The target is histone deacetylase complex subunit SAP18.

Target sequence: MALESRITQEEIKKEPEKPIDREKTCPLLLRVFTTNNGRHHRVDEFNRGNVPSSELQIYTWMDATLKELTGLVKEVYPDARKKGTMFNFAIVFPDNRSKMYRLKDIGSTVSGRKGTDDAMTLQSQRFQIGDYLDIAITPPNRASLLGPRMRPF

Starting binder sequence: SLEEEIEAVKEEIEREIEAALEKYKKSKKKEALLKGFEEQAEAYAKRPDAQSLRALLEMFRDPKVFQ

All structures and outcomes here are computed rather than measured, with each effect reflecting how the predicted interface is rated.

What does M59V do in the binder's third helix, where the methionine lies against target residues P27, L29 and Y59?

Result: The design ranks lower than the starting binder, which remains the baseline. Of those target residues, valine keeps only Y59, and binder V65 loses its own contact with that tyrosine. New contacts elsewhere, including a hydrogen bond from binder Q51 to target R31, do not compensate. Valine is probably too short to span this nonpolar patch.

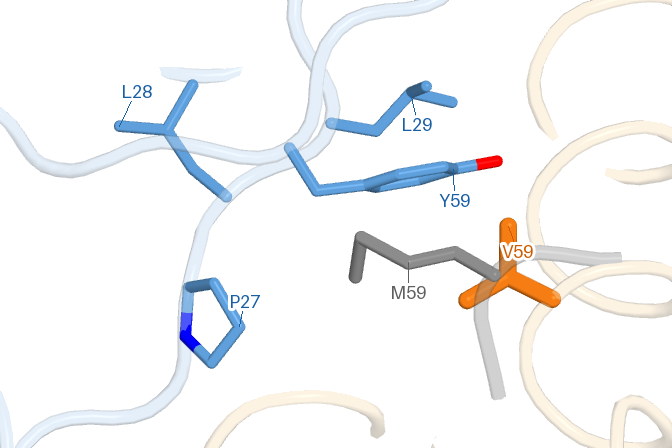
Binder mutation M59V, with the old side chain in gray, the new one in orange, and target P27, L28, L29 and Y59 in blue. Here and below, any dashes link polar atoms that lie close in one sampled model; the text counts only contacts that most of the models share.

What if M59E puts glutamate in place of the same methionine, beside target P27, L29 and Y59?

Result: A large loss is predicted, and the binder cannot be placed reliably on the target. Glutamate has much of methionine's length, but burying its charge against these side chains is likely to be costly.

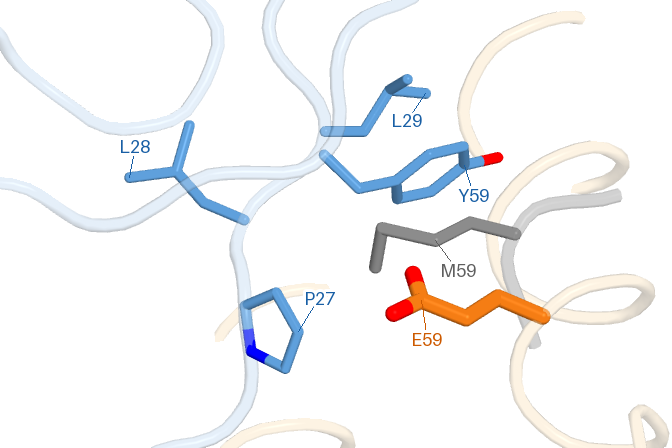
Binder mutation M59E beside target P27, L28, L29 and Y59.

How do Q40S and E58Q fare together? Binder Q40, in the second helix, hydrogen-bonds to the backbone of target P27 and L29 and rests on I129. Binder E58, in the third, only grazes target Y59.

Result: The pair is predicted to be strongly deleterious, with no dependable bound arrangement. Serine may be too short to reach the target backbone, although the effects of the two mutations cannot be separated.

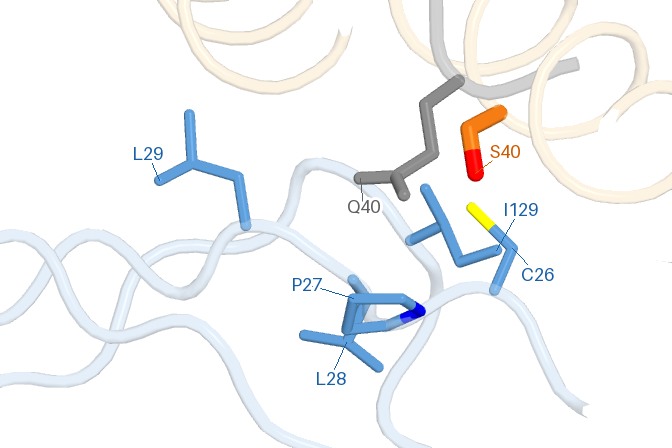
Binder mutation Q40S with target C26, P27, L28, L29 and I129.

What follows from V65Q, in the loop at the binder's C-terminal end, where valine sits against target P27 and Y59?

Result: This design ranks below the baseline. Glutamine makes only faint contact with either target residue, suggesting that a compact nonpolar side chain suits their rings better than a flexible polar one.

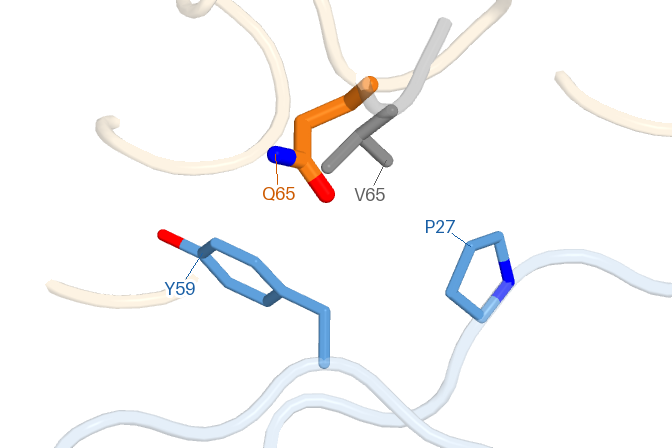
Binder mutation V65Q next to target P27 and Y59.

How does the binder respond to F37L, at a second-helix position that just brushes target C26?

Result: The mutation is predicted to be deleterious. Leucine brushes target C26 much as phenylalanine does, so the contacts do not explain the loss.

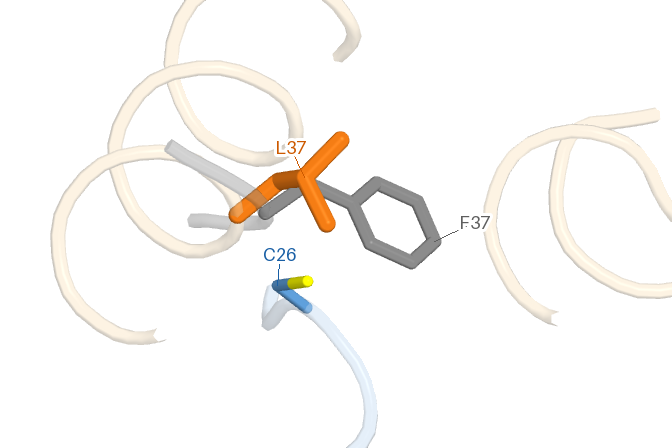
Binder mutation F37L near target C26.

What happens when K29N and A43P are combined in the second helix? Binder K29 has marginal contact with target E23, while binder A43 rests against target I129.

Result: The design ranks far lower, and its position on the target is uncertain. Proline lacks the backbone hydrogen that a helix uses for bonding and may distort this one, but a contribution from K29N cannot be excluded.

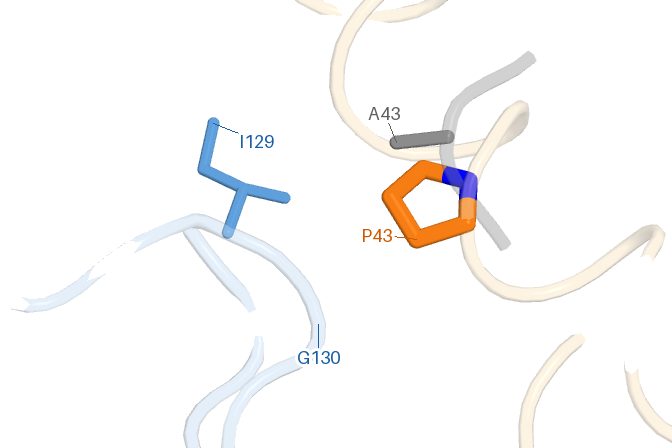
Binder mutation A43P with target I129 and G130.

What is the effect of Y44I with D49L? Binder Y44, in the second helix, hydrogen-bonds to the backbone of target L29 and lies over L29 and G130. Binder D49, in the following loop, forms a salt bridge with target R31 and a hydrogen bond with target Y132.

Result: The predicted loss is large, and no trustworthy complex emerges. Neither new side chain can form hydrogen bonds or salt bridges, a plausible cause, though this design does not show how much each contributes.

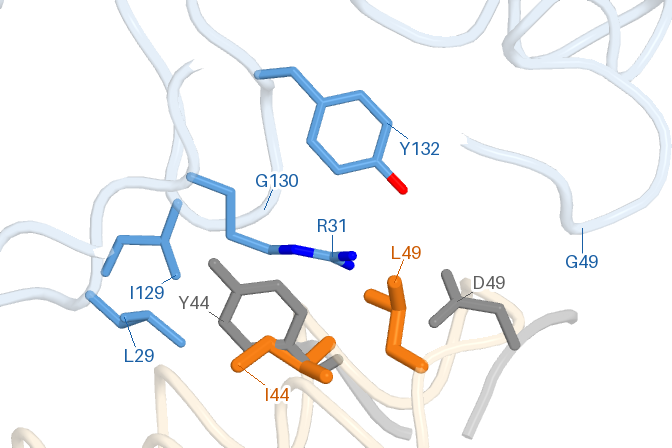
Binder mutations Y44I and D49L among target L29, R31, G49, I129, G130 and Y132.

How does Y44N fare alongside V65E? The binder's tyrosine meets target L29 and G130, and its valine meets target P27 and Y59.

Result: Together they rank far below the baseline, without a reliable placement. Asparagine may fall short of the backbone that tyrosine reaches, and glutamate brings charge to a nonpolar contact. Either or both could be responsible.

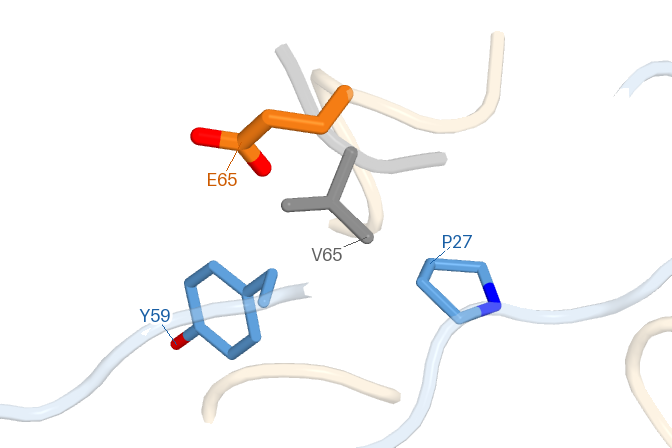
Binder mutation V65E beside target P27 and Y59.

What does L33I do in the binder's second helix, where leucine leans on target loop residues K24 and T25?

Result: The mutation is predicted to be beneficial, and this design becomes the baseline. Isoleucine sits against target C26 instead. Elsewhere, binder Q51 gains a hydrogen bond to target R31, while binder R47 loses its bond to target Y101. Isoleucine is the same size as leucine but branches closer to the backbone, a shape that may fit better beside the cysteine.

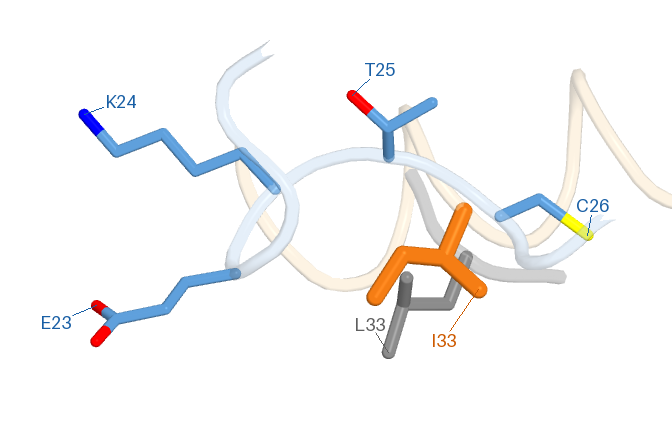
Binder mutation L33I along target E23, K24, T25 and C26.

What comes of pairing G36F with Q40I in the second helix? Binder G36 scarcely meets target C26, while binder Q40 bonds to the backbone of target P27 and L29 and touches I129.

Result: A large predicted loss follows, with no well-defined bound position. Isoleucine cannot reproduce glutamine's side-chain hydrogen bonds, and phenylalanine may crowd the target loop. Their separate effects are unknown.

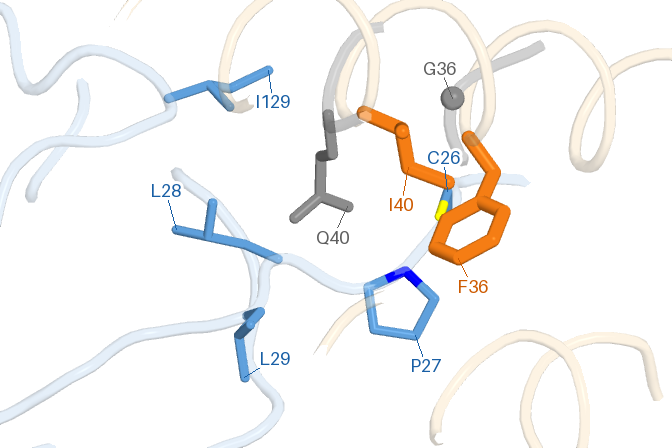
Binder mutations Q40I and G36F, overlaid on the earlier design's pose, with target C26, P27, L28, L29 and I129.

What about I33Q with Y44W? Binder I33 contacts target C26, and binder Y44 covers target L29 and G130 while bonding to the L29 backbone.

Result: This design ranks far lower. Glutamine hydrogen-bonds to the backbone of target E23 and shifts onto K24 and T25. Tryptophan keeps target G130 but loses L29, including the backbone bond. Binder R47 leaves target P94 and gains hydrogen bonds to Y101 and Y132, while binder D49 loses target G49 and Y132. The new polar contacts apparently cannot replace those given up, but neither mutation can be singled out.

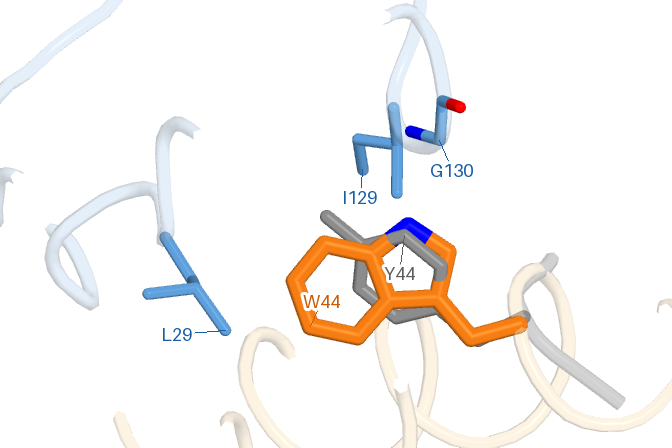
Binder mutation Y44W with target L29, I129 and G130.

How do E39Q and M59D behave together? Binder E39, in the second helix, only skims target I129 in this baseline, while binder M59 lies across target P27, L28, L29 and Y59.

Result: The combination is predicted to be strongly deleterious and yields no dependable complex. Aspartate is both short and charged, so the loss is consistent with M59V and M59E, although E39Q may also play a part.

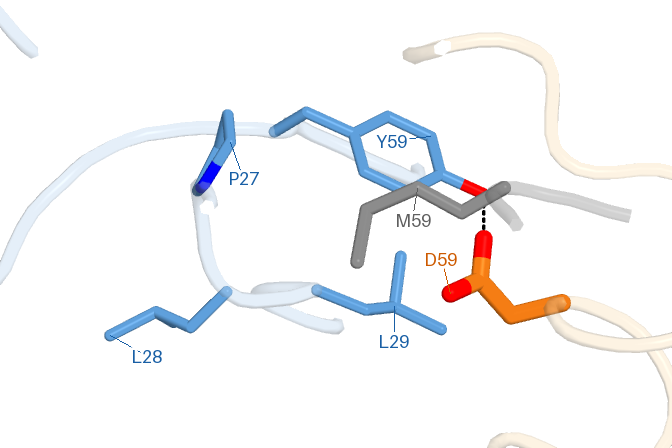
Binder mutation M59D facing target P27, L28, L29 and Y59.

What if Q40Y is joined by Q51E? Binder Q40 bonds to the backbone of target P27 and L29 and contacts I129. Binder Q51, in the third helix, hydrogen-bonds to target R31.

Result: The pair ranks far below the baseline, and the binder's placement is unresolved. Glutamate could in principle pair with the arginine, whereas tyrosine may be too bulky to fit where glutamine does. That makes Q40Y a plausible cause, though it is not tested alone.

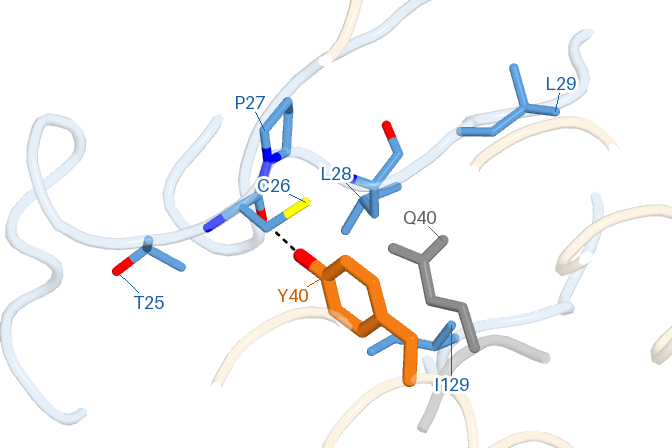
Binder mutation Q40Y near target T25, C26, P27, L28, L29 and I129.

What does D49L do by itself? In the baseline, this loop aspartate forms a salt bridge with target R31, hydrogen-bonds to target Y132 and touches target G49.

Result: The mutation brings a large predicted loss. Leucine retains only target G49. Binder Q51 also loses its bond to target R31, and binder F37 its contact with target C26. Since leucine is roughly similar to aspartate in shape, the charged, hydrogen-bonding carboxylate is probably what this site favors.

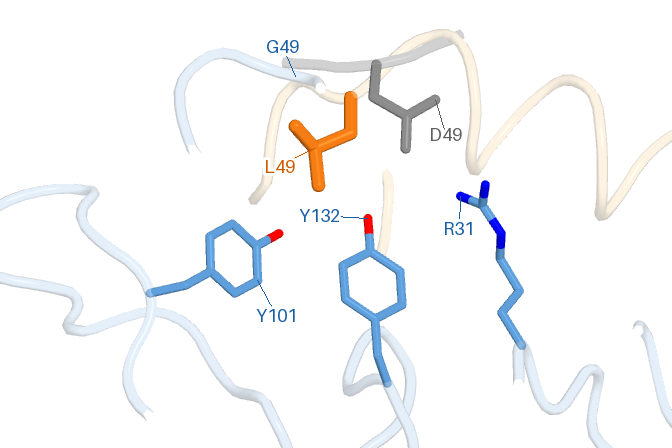
Binder mutation D49L with target R31, G49, Y101 and Y132.

What is the effect of I6V in the binder's first helix, where isoleucine has no consistent contact with the target?

Result: It is predicted to be neutral and is not carried forward. Valine likewise has no regular partner on the target. Binder D49 loses its contact with target G49, which suggests that this particular contact matters little.

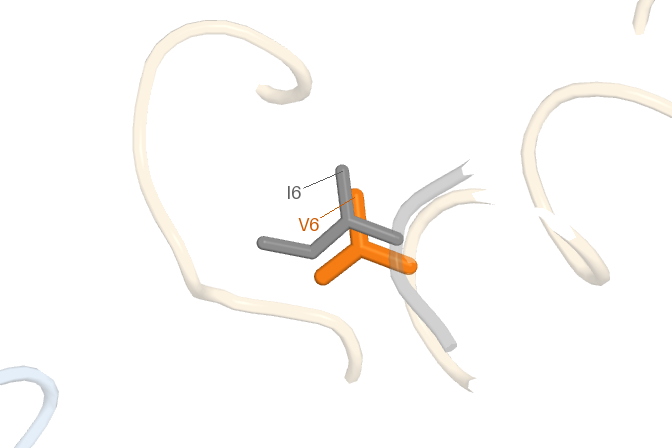
Binder mutation I6V, with no target residue near enough to be drawn.

How does G36R fare, replacing the second-helix glycine that lightly touches target C26?

Result: The design ranks far lower, with no reliable bound arrangement. There may be little room for a large side chain where the helix passes the target loop, a reading that also fits the design containing G36F.

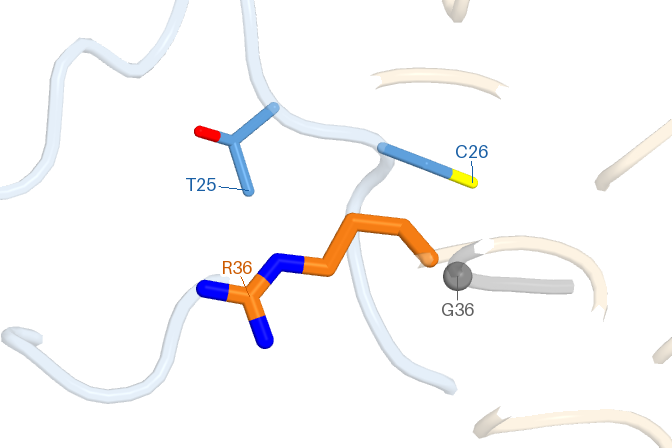
Binder mutation G36R beside target T25 and C26.

What happens with P48E and A55L together? Binder P48, in the loop between the second and third helices, grazes target R48 and G49. Binder A55, in the third helix, rests on target L29.

Result: A gain is predicted, and both mutations join L33I in the baseline. Glutamate makes no lasting target contact, while leucine lies against target R31 and Q57 instead of L29. Binder R47 now presses on target D131, and binder Q51 on target R31. Binder D49 loses target G49, and binder V65 loses target P27. The larger leucine may fill space over the target's strands, but the gain cannot be assigned to either mutation alone.

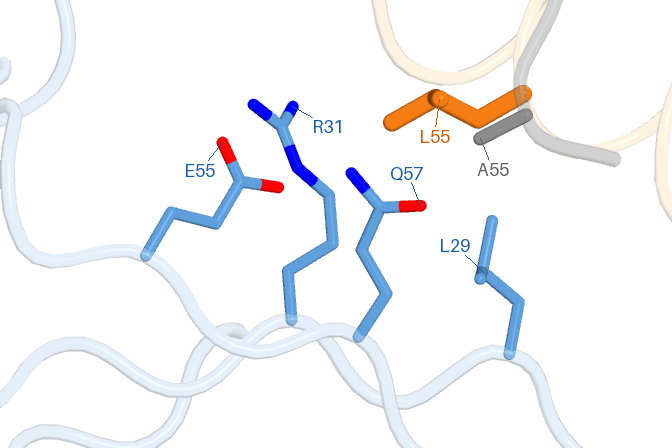
Binder mutation A55L with target L29, R31, E55 and Q57.

What does I33D do, replacing the binder isoleucine that sits against target C26?

Result: The design ranks lower, so the baseline stands. Aspartate makes only glancing contact with target T25 and C26. Binder K29 loses target K24, although binder M59 gains target L28. A short, charged side chain probably cannot supply isoleucine's nonpolar fit, in keeping with the loss for the design containing polar I33Q.

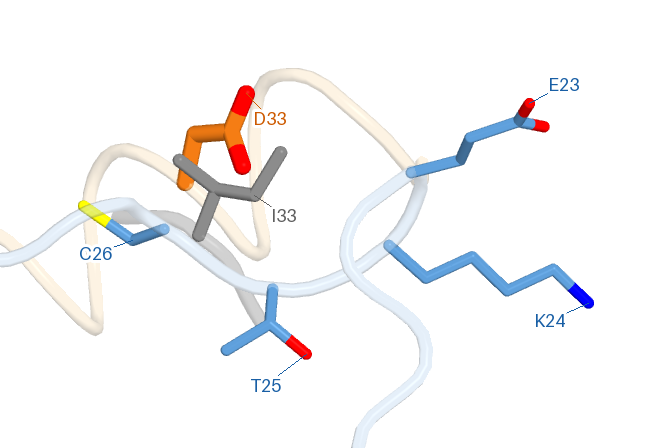
Binder mutation I33D along target E23, K24, T25 and C26.

Which design ranks highest overall? It is the one carrying L33I, P48E and A55L, which ranks far above the starting binder and has a confidently predicted interface.

Final binder sequence: SLEEEIEAVKEEIEREIEAALEKYKKSKKKEAILKGFEEQAEAYAKREDAQSLRLLLEMFRDPKVFQ

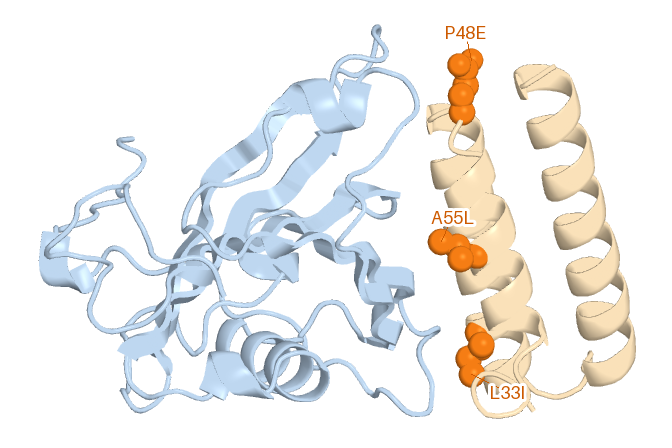
The whole final complex, with the target in pale blue, the binder in pale orange, and the side chains changed by L33I, P48E and A55L as orange spheres.

What, then, does SAP18 want from a binder?

The predictions favor nonpolar cover for target P27, L29 and Y59. Binder M59 spans that patch with a long, flexible side chain, flanked by binder L56 and V65. At the target loop around C26, they favor isoleucine at binder position 33, phenylalanine over leucine at 37, and the small glycine at 36. Binder E39 and A43 rest against target I129.

They also favor well-placed polar groups. Binder Q40 hydrogen-bonds to the backbone of target P27 and L29, and binder Y44 to that of L29. Every design replacing either ranks far lower, though always with a second mutation present. The most direct evidence is for aspartate at binder position 49, which pairs with target R31 and Y132. Around it, binder Q51 and S52 also bond to target R31, and binder R47 bonds to the backbone of target G130 and forms a salt bridge with target D131. Leucine at binder position 55, over target R31 and Q57, is favored in combination with glutamate at binder position 48.

In the binder, the predictions argue against a short or acidic side chain at 59, a polar one at 33 or 65, a bulky one at 36, and a nonpolar replacement for D49. Less directly, they disfavor proline within the second helix and any change that gives up the hydrogen bonds from Q40 and Y44 to the target backbone.